# Side-chain swaps in a minibinder against ZapB

ZapB, a bacterial cell division protein, offers a binder a long, narrow helical surface. Leucines, isoleucines and valines run along it, closely flanked by glutamates, lysines and glutamines. The chemical problem is to cover that nonpolar strip while accommodating charges of both signs at its edges.

Target sequence: MTMSLEVFEKLESKVQQAIDTITLLQMEIEELKEKNNALAQEVHSAQNGREELERENQQLREQQNGWQDRLQALLGRMEEV

The starting design was a 92-residue minibinder that lay against the target with two helices: SELLRRAKSLLRRLQAQERRIKRRMHRLKRELIQAVEEAQENGASNWVINAIIDNAADRWDIYMAFLRQVQALEREVRAAIRAEEEYIRRNS

The predicted pose of the binder on its target:
Amino acid sequence: MTMSLEVFEKLESKVQQAIDTITLLQMEIEELKEKNNALAQEVHSAQNGREELERENQQLREQQNGWQDRLQALLGRMEEV
Amino acid sequence: SELLRRAKSLLRRLQAQERRIKRRMHRLKRELIQAVEEAQENGASNWVINAIIDNAADRWDIYMAFLRQVQALEREVRAAIRAEEEYIRRNS
Repeated sequence: MTMSLEVFEKLESKVQQAIDTITLLQMEIEELKEKNNALAQEVHSAQNGREELERENQQLREQQNGWQDRLQALLGRMEEV
Repeated sequence: SELLRRAKSLLRRLQAQERRIKRRMHRLKRELIQAVEEAQENGASNWVINAIIDNAADRWDIYMAFLRQVQALEREVRAAIRAEEEYIRRNS
């Protein structure tokens, strides 16, 4: 290697730190996903109760929400991997 | 040389990390599609479906940032390997 030992060891330390950090954060992201899913279930239950109270004033709440467009956009970004 | 062996080992570790990140990203995509389909079949509100999409999008962006960082480090290590191989060739 043409770089000095000191320069290489700095690169090696940088790589090791990145791998360790990414590994830890991936684990934390999965834990937060599970917590987020649990909270979504709680919100869904509360919303069902609210929706029963609003049943008489039923308007088209779903006429346009855009989630299909957002899903397609996200899937399009995912095709690049 | 010992430095060359260490650099190549480092590259292999980065490549393994890259493969792991890509597998998680592919799994995320499959899980997103399934979660949206299941939520739609169960009559979930638009709010719930958008929450699922937002969560997946945030995780995708984070994994993509990890992937870019790993690939950038691979380029650095590959450059170091090439330089060391050339040095050895010229000094042997």

All structures and outcomes here were computed, with prediction rather than experiment deciding each ranking. Every candidate was made from the best design so far, called the working design, and compared with it. Swaps always refer to binder positions.

## 1. L10N

Leu10, in the binder's first helix, packed against target Glu12 and Val15. Replacing it with asparagine was predicted to weaken binding, and the leucine stayed.

Asn10 still touched Val15 and formed a hydrogen bond to Glu12, while binder Arg13 gained contact with target Ile19. An amide is costly to strip of water, and the new bond probably did not repay the loss of nonpolar surface.

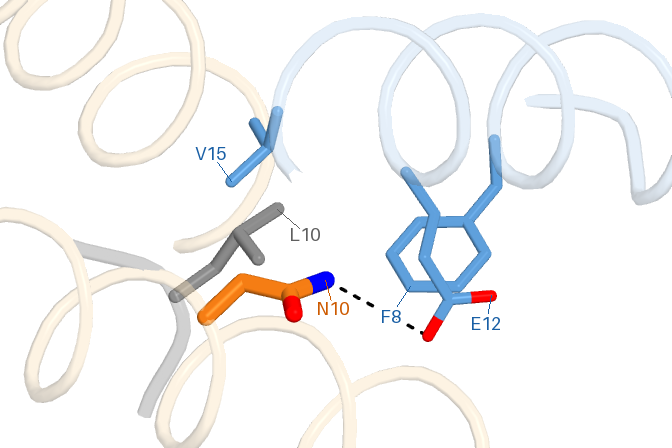
The L10N swap beside target Phe8, Glu12 and Val15, with the old side chain in gray, the new one in orange and target residues in blue. These views use one predicted model apiece and draw its polar contacts as dashes; the text goes by what most predictions agree on, which may be fewer bonds.

## 2. L14K

One turn further along, binder Leu14 rested on target Val15 and Ile19. The lysine candidate ranked far worse and was dropped.

No reliable bound arrangement emerged, so its contacts could not be read. A plausible cause was the placement of a charged amine against hydrocarbon side chains that could not compensate for its lost hydration.

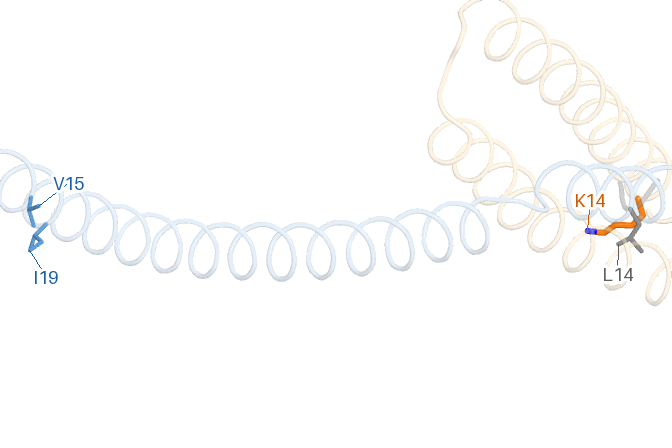
L14K with target Val15 and Ile19.

## 3. H26K

His26, in the first helix, had no consistent contact with the target. Lysine left predicted affinity about the same, and the histidine was retained.

Lys26 found no steady partner either, which suggested that this position contributed little to the interface.

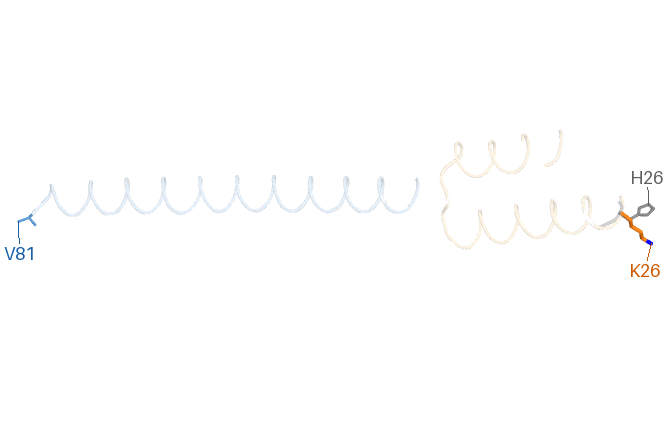
H26K with target Val81.

## 4. D61E

Asp61, in the binder's second helix, made no lasting contact with ZapB. Lengthening it to glutamate made essentially no difference to the ranking, and the swap was not kept.

Glu61 preserved the charge and also stayed clear of the target. Elsewhere, binder Val48 lost its contact with target His44 at no evident cost.

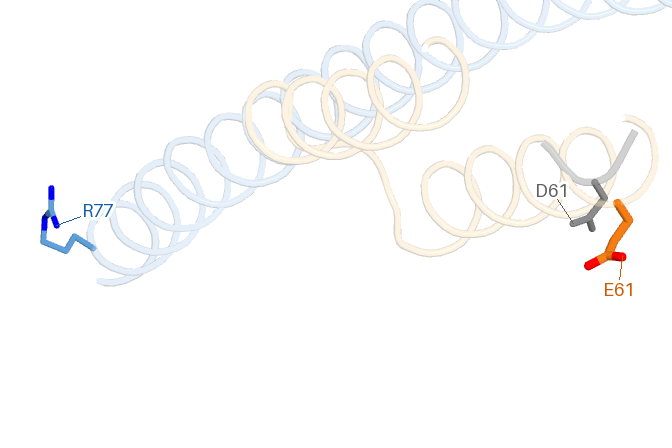
D61E with target Arg77.

## 5. W47F

Trp47, near the start of the second helix, leaned on target Val43. With phenylalanine there, the candidate ranked level with the working design, which kept its tryptophan.

Phe47 touched the same valine. The smaller ring apparently supplied as much packing as this spot could use.

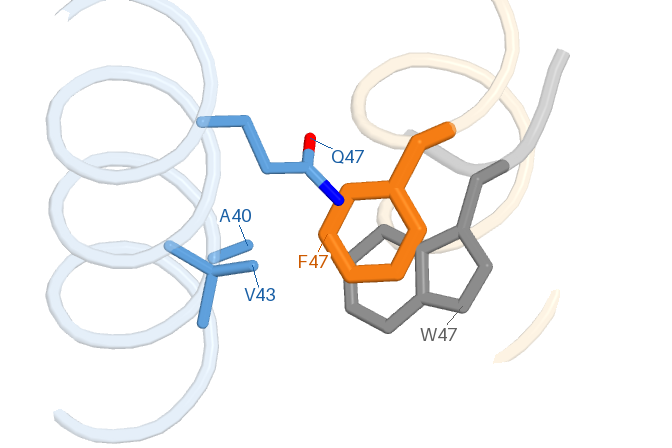
W47F with target Ala40, Val43 and Gln47.

## 6. Q17F

Gln17, in the first helix, only grazed target Ile19, Ile22, Thr23 and Gln26. A swap to phenylalanine was predicted to strengthen binding, and this candidate became the working design.

Phe17 settled against Ile19 and Ile22. Three binder residues each gave up a contact: Leu14 with target Ile19, Arg24 with Gln26, and Tyr63 with Ile29. Covering the isoleucines with a nonpolar ring in place of a loosely placed amide probably outweighed those losses.

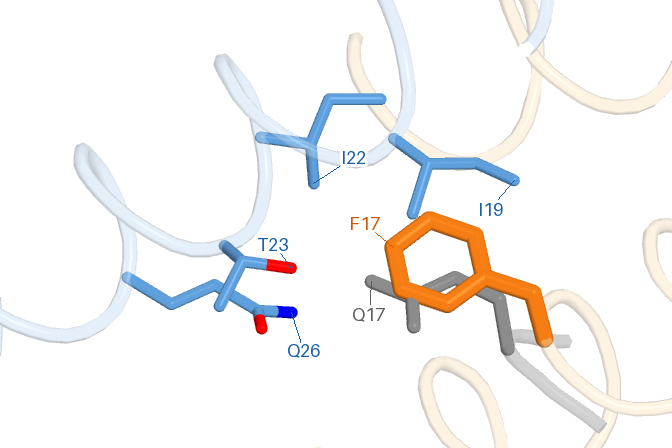
Q17F with target Ile19, Ile22, Thr23 and Gln26.

## 7. R59E

Arg59, in the second helix, packed on target Ile29 and Lys33. It formed a salt bridge with Glu30 but also held its positive charge near Lys33. Reversing the charge with glutamate increased predicted affinity, and the swap was carried forward.

Glu59 kept the packing and exchanged the electrostatic roles, pairing with Lys33 while sitting near the like-charged Glu30. Binder Trp47 lost contact with target Val43, and binder Tyr63 lost its hydrogen bond to Glu30. Relief from repulsion by Lys33 may have helped, but both residues faced attraction and repulsion, so the contacts alone did not explain the preference.

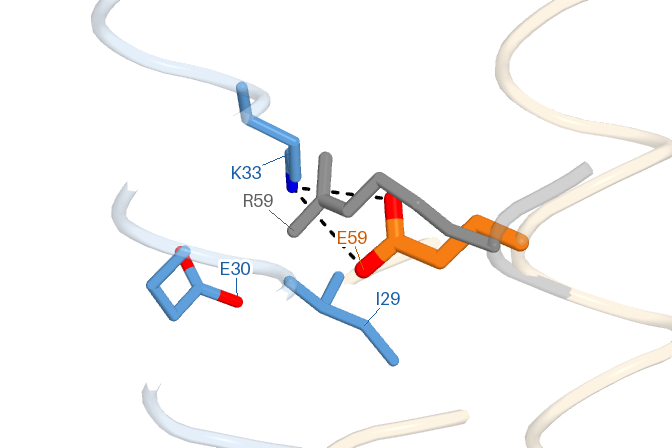
R59E with target Ile29, Glu30 and Lys33.

## 8. A7R

Ala7, early in the first helix, set its methyl group against target Phe8. Arginine was computed to be strongly unfavorable and was discarded.

The prediction gave no trustworthy complex. The long, charged side chain probably could not fit where the helix approached the aromatic ring so closely.

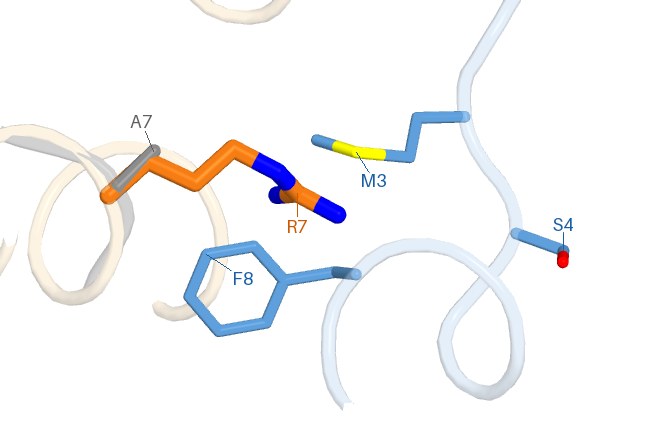
A7R laid onto the earlier design's pose, with target Met3, Ser4 and Phe8.

## 9. A7F+L10F+F17W+E84T

In the first helix, Ala7 touched target Phe8, Leu10 now lay against Phe8, Glu12 and Val15, and Phe17 covered Ile19 and Ile22. Glu84, in the second helix, brushed target Thr2 and Met3. Together the four swaps ranked far worse, and none was adopted.

The binder could not be placed with confidence. Enlarging three side chains on one helical face may have crowded the interface, although no single swap could be blamed.

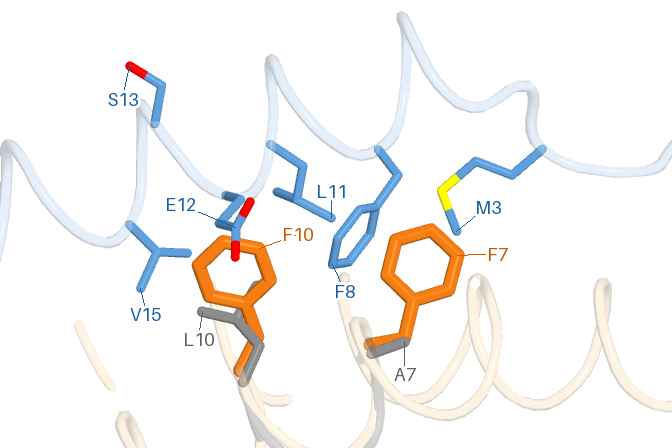
L10F and A7F laid onto the earlier design's pose, with target residues including Phe8, Leu11, Glu12 and Val15.

## 10. R24T+A51F+E59N+L73F

In the working design, Arg24 of the first helix paired with target Glu30 while lying near Lys33. In the second helix, Ala51 had no steady partner, Glu59 sat by target Ile29, Glu30 and Lys33, and Leu73 packed on Lys14 and Val15. The combination ranked better, and all four swaps entered the working design.

Phe51 reached target Asn36, Leu39 and Ala40, and Phe73 spread across Leu11, Lys14, Val15 and Ala18. Thr24 only skimmed Gln26, and Asn59 kept Ile29 without the charge interactions. Binder Arg27 took up the salt bridge to Glu30, also near Lys33, and binder Leu28 packed on Lys33. Binder Glu76 lost its salt bridge to Lys14.

Broader nonpolar coverage and the rearranged charges were both plausible contributors, but their shares could not be separated.

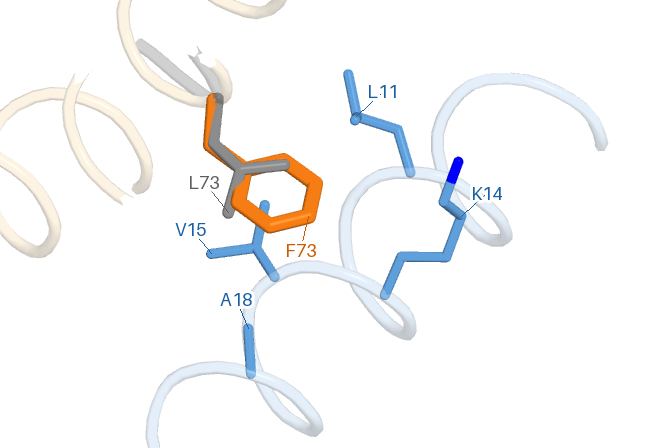
L73F with target Leu11, Lys14, Val15 and Ala18.

## 11. V48R+F66T+V70M+F73E

All four positions lay in the second helix. Val48 touched target Val43, Phe66 covered Ile22, Leu25 and Ile29, Val70 lightly met Ile22, and Phe73 spanned Leu11, Lys14, Val15 and Ala18. Predicted affinity decreased sharply, leaving the working design as it was.

No dependable binding geometry was found. Removing two aromatic rings and putting charges against nonpolar patches offered a likely explanation for the set as a whole.

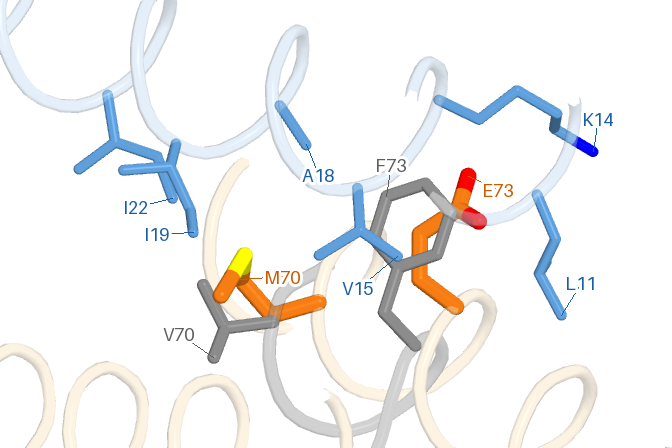
F73E and V70M with target Leu11, Lys14, Val15, Ala18, Ile19 and Ile22.

## 12. L3F+L10A+N42D+Y63A

Binder Leu3 packed on target Met3 and Phe8, and Leu10 on Phe8, Glu12 and Val15. Asn42, at the far end of the first helix, made a backbone hydrogen bond with target His44. Tyr63, in the second helix, lay on Gln26 and Ile29 and hydrogen-bonded to Gln26. This set was predicted to weaken binding greatly and was rejected.

The position of the binder became uncertain. The two alanines may have left gaps in the packing, though the other swaps could also have contributed.

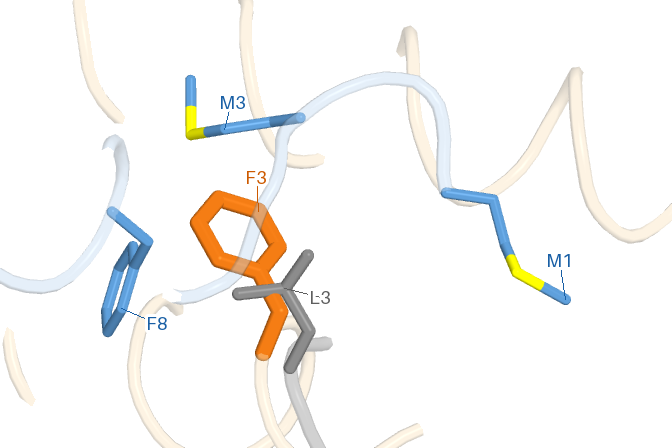
L3F laid onto the earlier design's pose, with target Met1, Met3 and Phe8.

## 13. F66L

Phe66, midway along the second helix, bridged target Ile22, Leu25 and Ile29. The leucine candidate ranked worse, so phenylalanine remained.

Leu66 reached only Ile22, and binder Tyr63 lost its hydrogen bond to target Gln26. Nonpolar character alone seemed insufficient here, probably because spanning successive turns of the target helix required the reach of the ring.

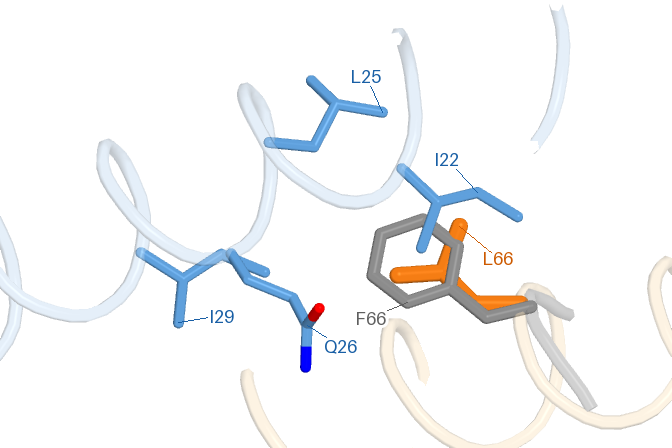
F66L with target Ile22, Leu25, Gln26 and Ile29.

## 14. A7G

Binder Ala7 still packed against target Phe8. Removing its methyl group was computed to be roughly neutral, and the alanine was kept.

Gly7 made only glancing contact with the ring. Considered alongside the arginine result, this suggested that leaving room for Phe8 mattered more than the methyl contact itself.

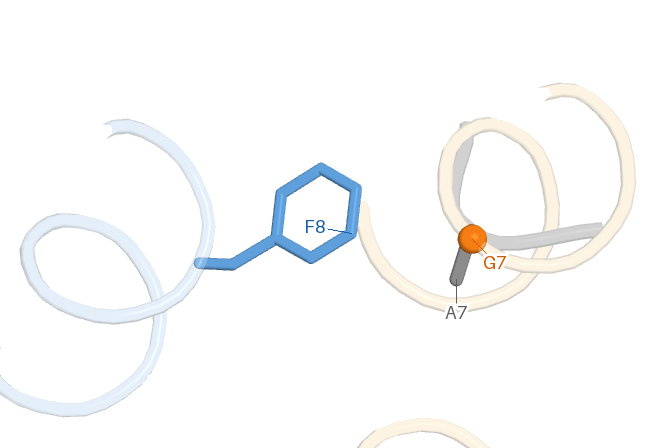
A7G with target Phe8.

## 15. R13E+A44Q+F73V+E76D

Binder Arg13 hydrogen-bonded to target Gln16, and Ala44, in the loop between the helices, just brushed target His44. In the second helix, Phe73 covered Leu11, Lys14, Val15 and Ala18, while Glu76 packed on Leu11. The combination was computed to be unfavorable and was set aside.

Glu13 traded the hydrogen bond for contact with Ile19, Gln44 packed on His44, and Asp76 formed a salt bridge with Lys14 in place of the Leu11 contact. Val73 retained only Val15. Elsewhere, binder Leu3, Phe66 and Glu84 gained contacts with target Leu5, Gln26 and Thr2, respectively. Binder Arg6 lost its salt bridge to Glu9, Leu10 its packing on Phe8, and Asn42 its bond to His44.

Reduced coverage around target Leu11 may have outweighed the gains, but no swap was isolated.

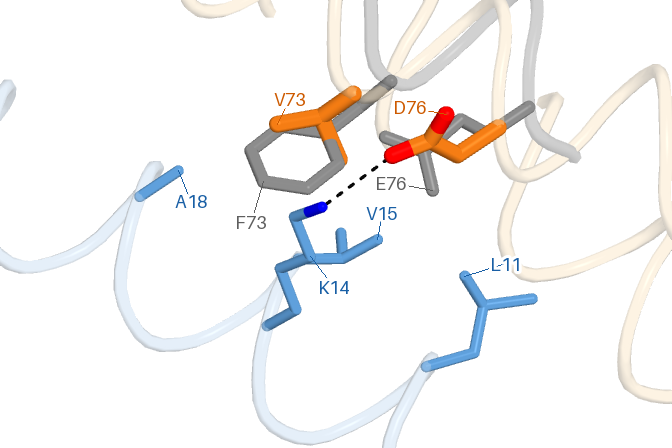
F73V and E76D with target Leu11, Lys14, Val15 and Ala18.

## 16. R20K

Arg20, in the first helix, made marginal contact with target Thr23 and Gln26. Lysine produced no appreciable change in predicted binding and was not taken up.

Lys20 faintly touched Gln26 alone. A swap that conserved charge at the rim of the interface probably had little to disturb.

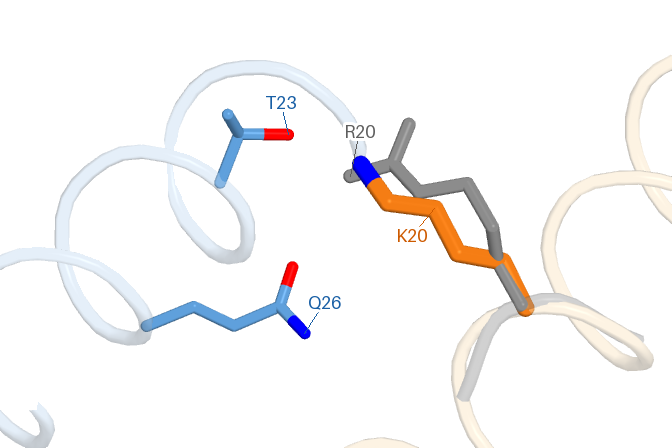
R20K with target Thr23 and Gln26.

## The resulting design

Candidate 10 was the best overall. It carried Q17F+R24T+A51F+R59N+L73F relative to the start, ranked far better than the starting design, and had a confidently predicted interface.

Final sequence: SELLRRAKSLLRRLQAFERRIKRTMHRLKRELIQAVEEAQENGASNWVINFIIDNAADNWDIYMAFLRQVQAFEREVRAAIRAEEEYIRRNS

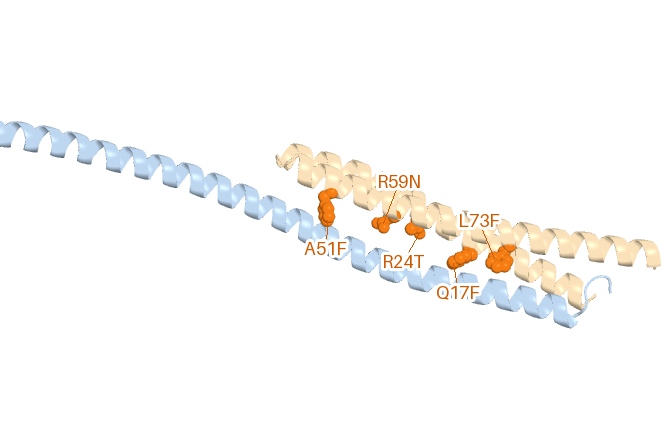
The whole final complex, with the target in pale blue, the binder in pale orange and side chains that differ from the start as orange spheres.

## What the predictions favor against ZapB

The predictions favored continuous nonpolar cover along the target helix. Single swaps supported leucine at binder positions 10 and 14, around target Val15, phenylalanine at 17 against Ile19 and Ile22, and phenylalanine at 66 across Ile22, Leu25 and Ile29. Phe73, over the patch from target Leu11 to Ala18, and Phe51, by Leu39 and Ala40, extended that cover, although they were only tested in combination with other swaps.

Binder position 7 suited a small residue, alanine or glycine, opposite target Phe8. Position 47 accepted either tryptophan or phenylalanine, while 20, 26 and 61 tolerated the similar residues tried.

Polar contacts lined the edges of the final model: binder Arg6 with target Glu9 and Glu12, Arg13 with Gln16, Tyr63 with Gln26, Arg27 with Glu30, and Glu31 with Lys33. Position 59, near both Glu30 and Lys33, ranked better with glutamate than arginine and held a neutral asparagine in the best design.

The changes to avoid were polar or charged side chains at 10 and 14, bulk at 7, and a smaller side chain at 66. New hydrogen bonds or salt bridges did not rescue the candidates that gave up nonpolar packing on this strip.